A binder for this site on the YCII-related domain-containing protein from Cellulomonas has to cover the greasy face of a helix while accommodating the glutamates, arginines and exposed loop backbone around it. Nonpolar and polar groups must therefore sit close together, each facing a suitable partner.

Target sequence: MEHVMFVIDHDEAQAEPTGELLAQHVAWLESVEGVRVFGARLRLPSDATVVRRRGDEVLVTAGPFAETTEWIGGFDVLEVPTSDDAIVIAARHPGAADGCVEVRAAWPFEA

Starting nanobody (VHH): QVQLQESGGGLVQPGGSLRLSCAASGTIDDLTLMGWYRQAPGKERELVASIFGRSGTDYAESVEGRFTISRDNVKNTLYLQMNSLKPEDTAMYYCRDFYRGSWGQGTQVTVSS

All structures and outcomes here come from computation, not measurement. Numbering runs sequentially along each chain and follows no antibody scheme.

In the starting model, the binder's L33, L47, F98 and Y99 cover the target helix at V26 and L29, while its F52 rests against target E16, P17 and R41. Binder D30 and R96 form salt bridges with target R43 and E33. Each mutant is built on the best design so far, the current lead, and compared with it.

The first mutant, I51A, shortens a CDR2 residue that has no lasting contact with the target. The change is computed to be favorable and is kept. A51 only grazes target L22, but binder D58 now lies against target G19, so the smaller side chain may help indirectly by letting CDR2 settle.

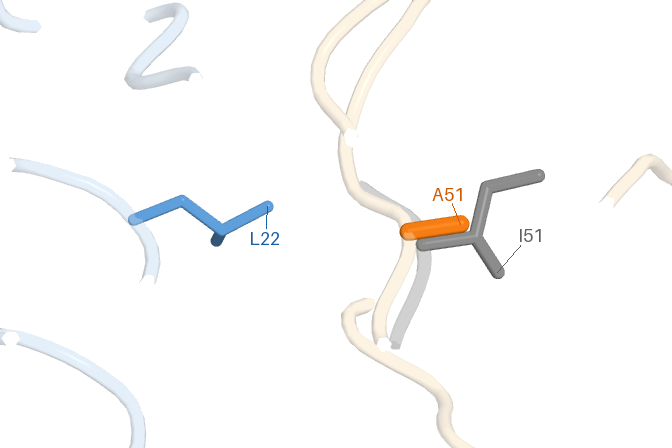
I51A beside target L22, with the old side chain in gray, the new one in orange and the target in blue. Each close-up shows one of several predicted models, with close polar atoms joined by dashes; the text follows the consensus of the predictions, so the two can differ.

In CDR3, F98L replaces a ring that sits on target V26 and L29. This mutant ranks better and becomes the current lead. Leucine keeps those contacts, and the backbone of binder R54 gains a hydrogen bond to target E16. An aliphatic side chain apparently suffices for this patch.

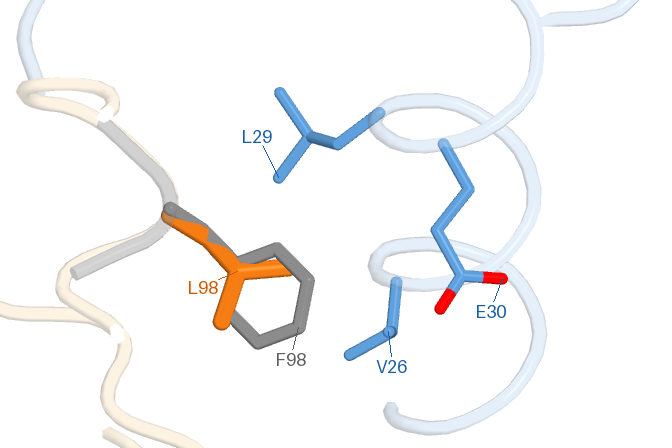
F98L with target V26, L29 and E30.

T57I alters a CDR2 residue whose backbone hydrogen-bonds to target T18 and the backbone of G19. The predicted effect is strongly negative. I57 loses these bonds and merely brushes G19 and L22. Although similarly branched, isoleucine is larger and lacks the hydroxyl, which may disturb the alignment of the main chain.

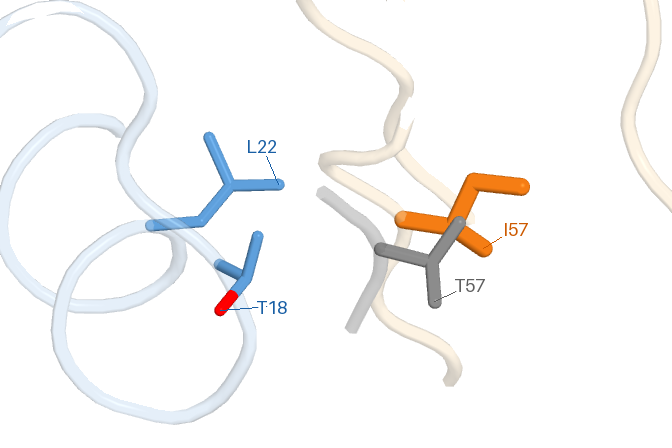
T57I with target T18 and L22.

L31F/G56L enlarges CDR1's L31, which now lies along target R41, L42 and R43, and CDR2's G56, which skims P17, T18 and L22. The pair ranks far worse. No reliable binding pose emerges, so contacts cannot explain the result, though crowding at either position is plausible.

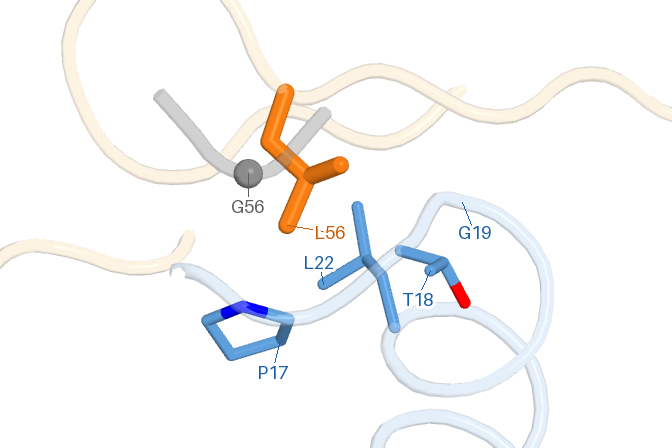
G56L with target P17, T18, G19 and L22.

G56E/Y99W puts a charge at that same glycine and enlarges CDR3's Y99, which contacts target L29 and R41 and bonds through its backbone to R36. The combination is predicted to be highly deleterious. The binder again cannot be placed with confidence. Losing G56 is common to this mutant and the previous one, hinting at limited room, but neither isolates it.

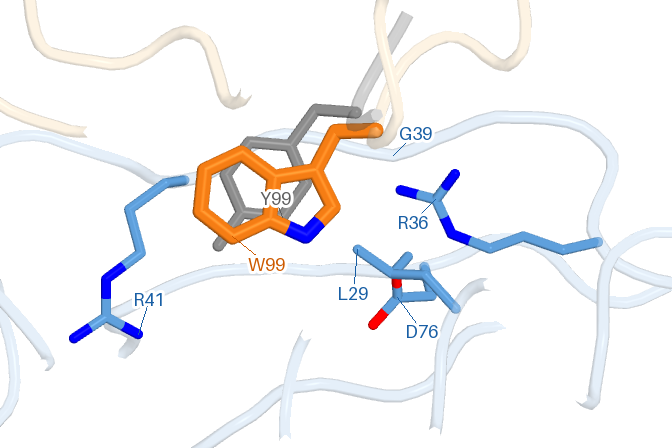
Y99W with target L29, R36, G39, R41 and D76.

L31D/R54E introduces acids at L31, which rests on target R41 through R43, and at R54, whose backbone bonds to target E16. It is computed to be unfavorable. E54 retains the backbone bond, whereas D31 hardly reaches R41 and R43. Complementary charge probably fails to repay the lost nonpolar contact, since arginine also offers a hydrocarbon stem to pack against.

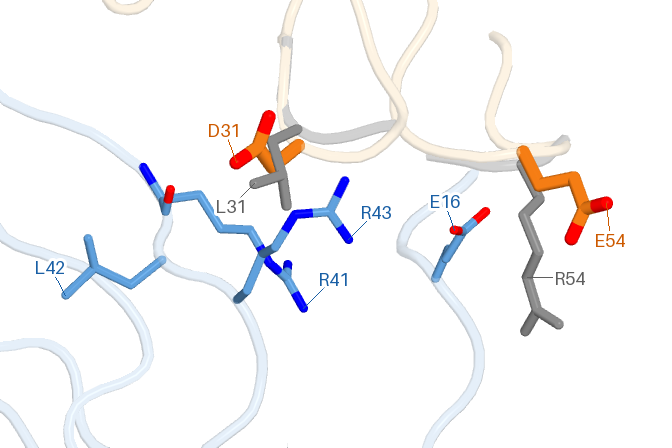
L31D/R54E with target E16, R41, L42 and R43.

D29P/G53A replaces a CDR1 aspartate salt-bridged to target R43 and a CDR2 glycine lightly touching target E16. The mutant ranks worse. The salt bridge disappears, binder L31 loses its packing on R41 and R43, and binder L98 leaves target L29. New hydrogen bonding from binder S55 to E16 seems insufficient compensation. Both changes restrict the backbone and may reshape the loops.

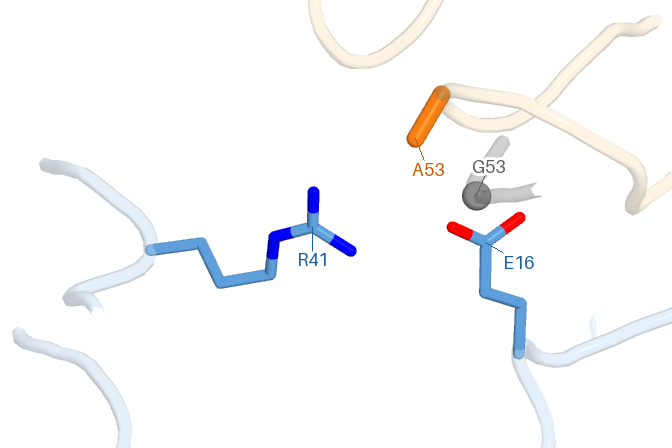
G53A with target E16 and R41.

F52L/D58Y changes F52, which lies against target E16, P17, L22 and R41, and D58, which meets G19 and L22. The predicted effect is negative. L52 holds only P17 and L22, Y58 sits on L22 and A23, and the backbone of binder D30 gains a bond to R41. Reduced coverage at position 52 could be the cost, but the changes cannot be separated.

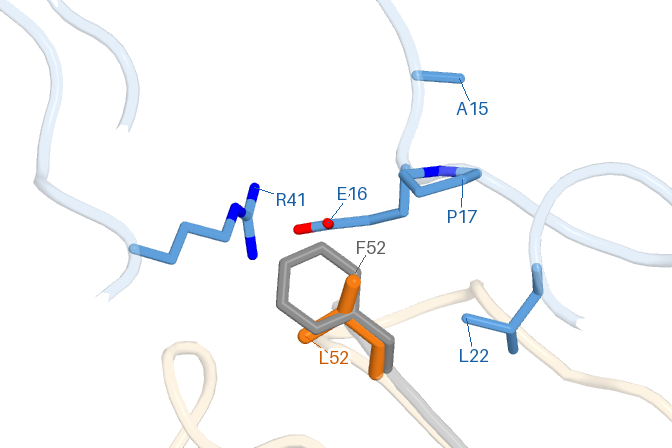
F52L with target A15, E16, P17, L22 and R41.

T57N/Y99W alters the threonine bonded to target T18 and G19 along with the tyrosine touching L29, R36 and R41. It is computed to be very unfavorable, and the model yields no trustworthy pose to interpret. Together with T57I, it suggests that neither branching nor polarity alone replaces threonine, although Y99W may share the blame.

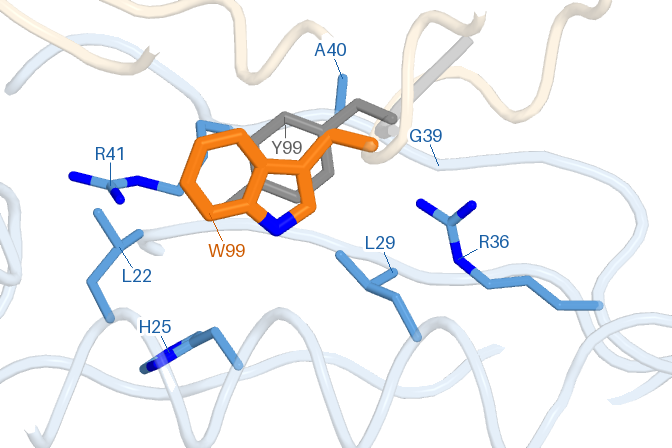
Y99W amid target residues including L29, R36, G39 and R41.

L31I/S50T/R54F/G56L combines changes at L31, on target R41 through R43, and across CDR2, where S50 grazes target L22 and V26, R54 bonds to E16, and G56 skims P17, T18 and L22. It ranks far worse. I31 packs only against R43, T50 remains marginal and F54 loses contact. L56 does press on P17, T18 and L22, but binder T57 loses its backbone bonds and binder L47 leaves V26. Bulk at position 56 may wedge the chains apart.

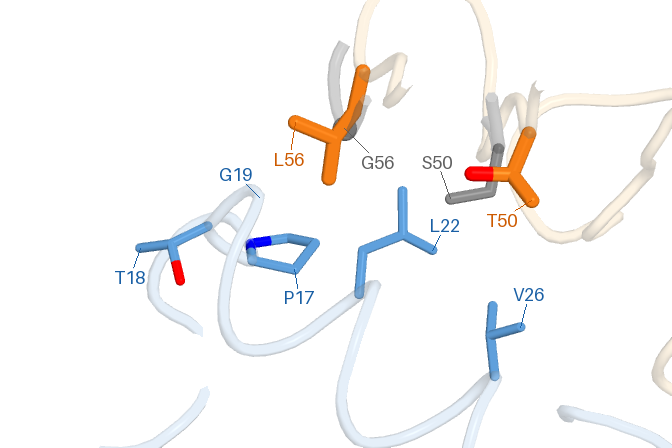
G56L and S50T with target P17, T18, G19, L22 and V26.

F52L/G101Y trims the ring on target E16, P17, L22 and R41, and adds one at a CDR3 glycine with no stable contact. The pair is predicted to be beneficial and becomes the current lead. L52 keeps P17, L22 and R41, while Y101 lies against target L29, E33 and R36 and hydrogen-bonds to the L29 backbone. Binder S55 gains a bond to E16, though T57, L98 and Y99 lose their respective contacts with target T18, L29 and R41. Because F52L also appeared in an unfavorable pair, the tyrosine is the likelier source of the gain.

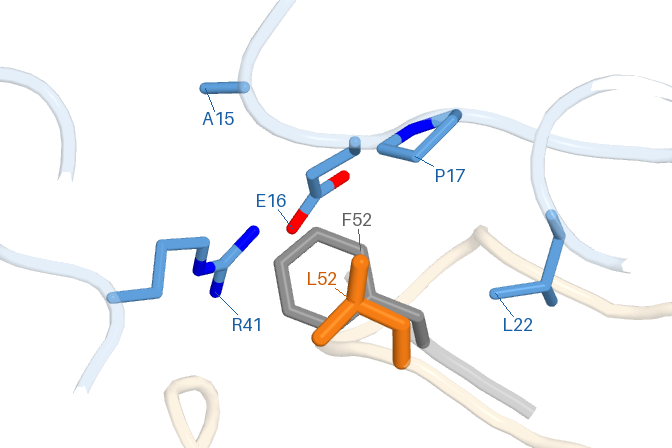
F52L near target A15, E16, P17, L22 and R41.

Y99W now comes alone, replacing a tyrosine that rests on target L29 and bonds through its backbone to R36. The predicted effect is negative. W99 keeps these interactions and adds packing against R36, binder Y37 packs against target E30, and the bond from binder T57 to T18 returns. The contacts do not explain the decline.

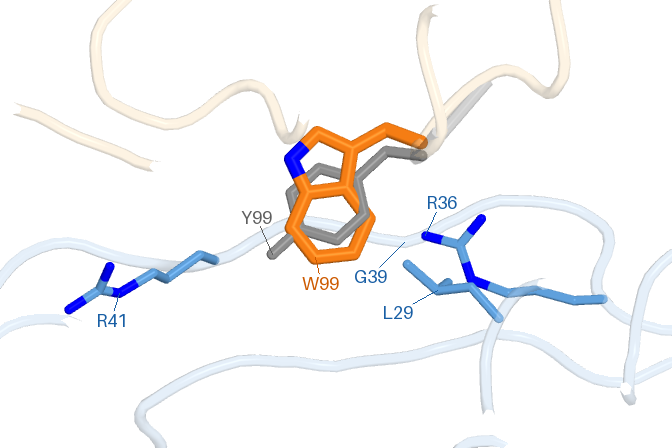
Y99W with target L29, R36, G39 and R41.

S50D places a carboxylate where serine lightly touches target L22 and V26. It is predicted to be strongly deleterious. The binder shifts, leaving D50 without a steady partner. Its Y99 gains contacts with target R36 and G39, but L33 and L47 come off V26, and Y37 loses its bond to E30. The likely cause is the cost of burying a charge against a nonpolar helix face.

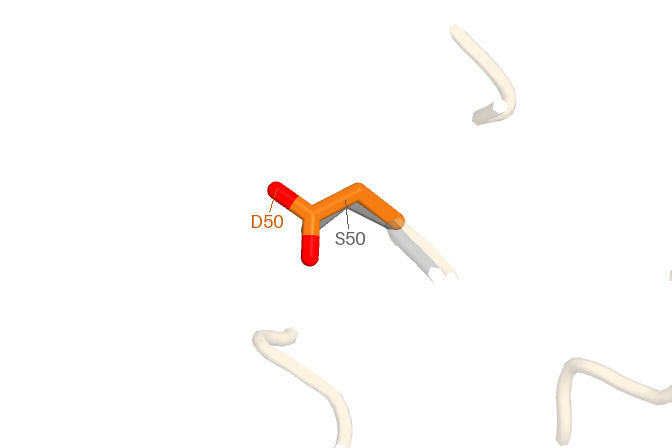
S50D, with the old binder laid onto the new pose and no target residue near enough to draw.

L52I/R54E/D58W/Y99N changes L52 on target P17, L22 and R41, R54 now just brushing E16, D58 on G19 and L22, and Y99 at L29 and R36. The mutant ranks better and is carried forward. I52 adds contact with E16, the E54 backbone bonds to E16, and W58 extends to A23. N99 gives up L29 but keeps its backbone bond and adds hydrogen bonds to R36 and the G39 backbone. Binder T57 regains T18. Fuller packing and better polar pairing may both contribute, with no single change isolated.

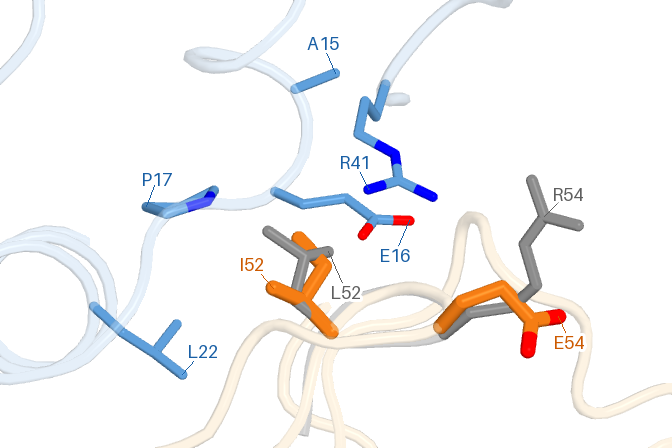
L52I and R54E with target A15, E16, P17, L22 and R41.

L31I/I52Y/E54R/Y101G alters L31 on target R41, I52 on E16, P17, L22 and R41, E54 bonded to E16, and Y101 on L29, E33 and R36. It is computed to be highly unfavorable. I31 scarcely meets R41, Y52 loses E16 and G101 has no steady contact, while R54 keeps the backbone bond. Binder D30, S55 and N99 also lose hydrogen bonds. Removing Y101 plausibly accounts for part of the drop.

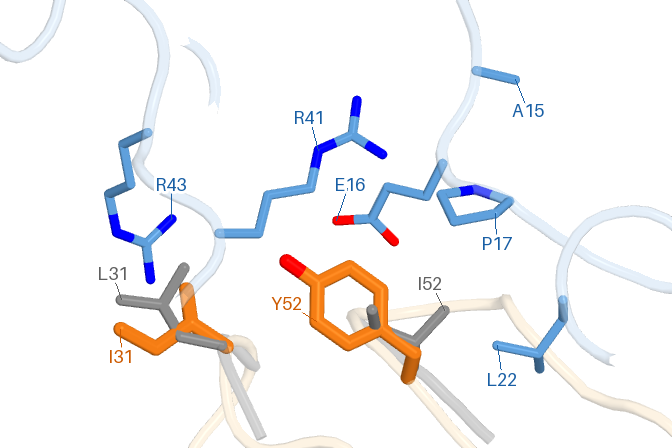
I52Y and L31I with target A15, E16, P17, L22, R41 and R43.

G53Q/T57D/W58M/Y101N replaces G53 near target E16 and R41, T57 bonded to T18 and G19, W58 on G19, L22 and A23, and Y101 on L29, E33 and R36. It ranks far worse. With no dependable pose the cause is uncertain, though disturbing CDR2 and CDR3 together may remove too much support.

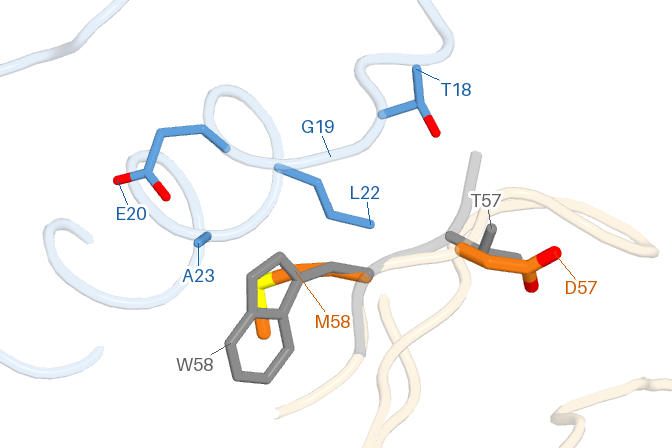
W58M and T57D, laid onto the earlier design's pose, with target T18, G19, E20, L22 and A23.

The best design overall carries I51A/F52I/R54E/D58W/F98L/Y99N/G101Y and is predicted to rank far better than the start.

Final sequence: QVQLQESGGGLVQPGGSLRLSCAASGTIDDLTLMGWYRQAPGKERELVASAIGESGTWYAESVEGRFTISRDNVKNTLYLQMNSLKPEDTAMYYCRDLNRYSWGQGTQVTVSS

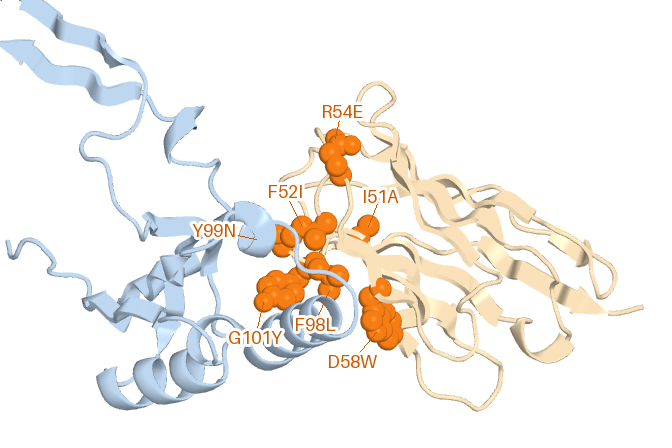
The final complex, with the target in pale blue, the binder in pale orange and side chains that differ from the start as orange spheres.

For this target, the predictions favor nonpolar cover over P17, L22, A23 and V26, supplied by the binder's aliphatic L33, L47, I52 and L98 and aromatic W58. Toward target L29, R36 and G39, they favor designs with tyrosine at 101, which both packs and hydrogen-bonds, and a compact, polar asparagine at 99. At the rim, binder D30, Y37 and R96 pair with target R43, E30 and E33, and binder L31 rests on R41. The target's E16 to G19 loop is met largely by CDR2 backbone, in designs with alanine at 51, threonine at 57 and glycines at 53 and 56.

The predictions argue against aspartate at binder position 50, isoleucine at 57 and tryptophan at 99. Less directly, the combined changes warn against enlarging G56 or replacing L31 or Y101.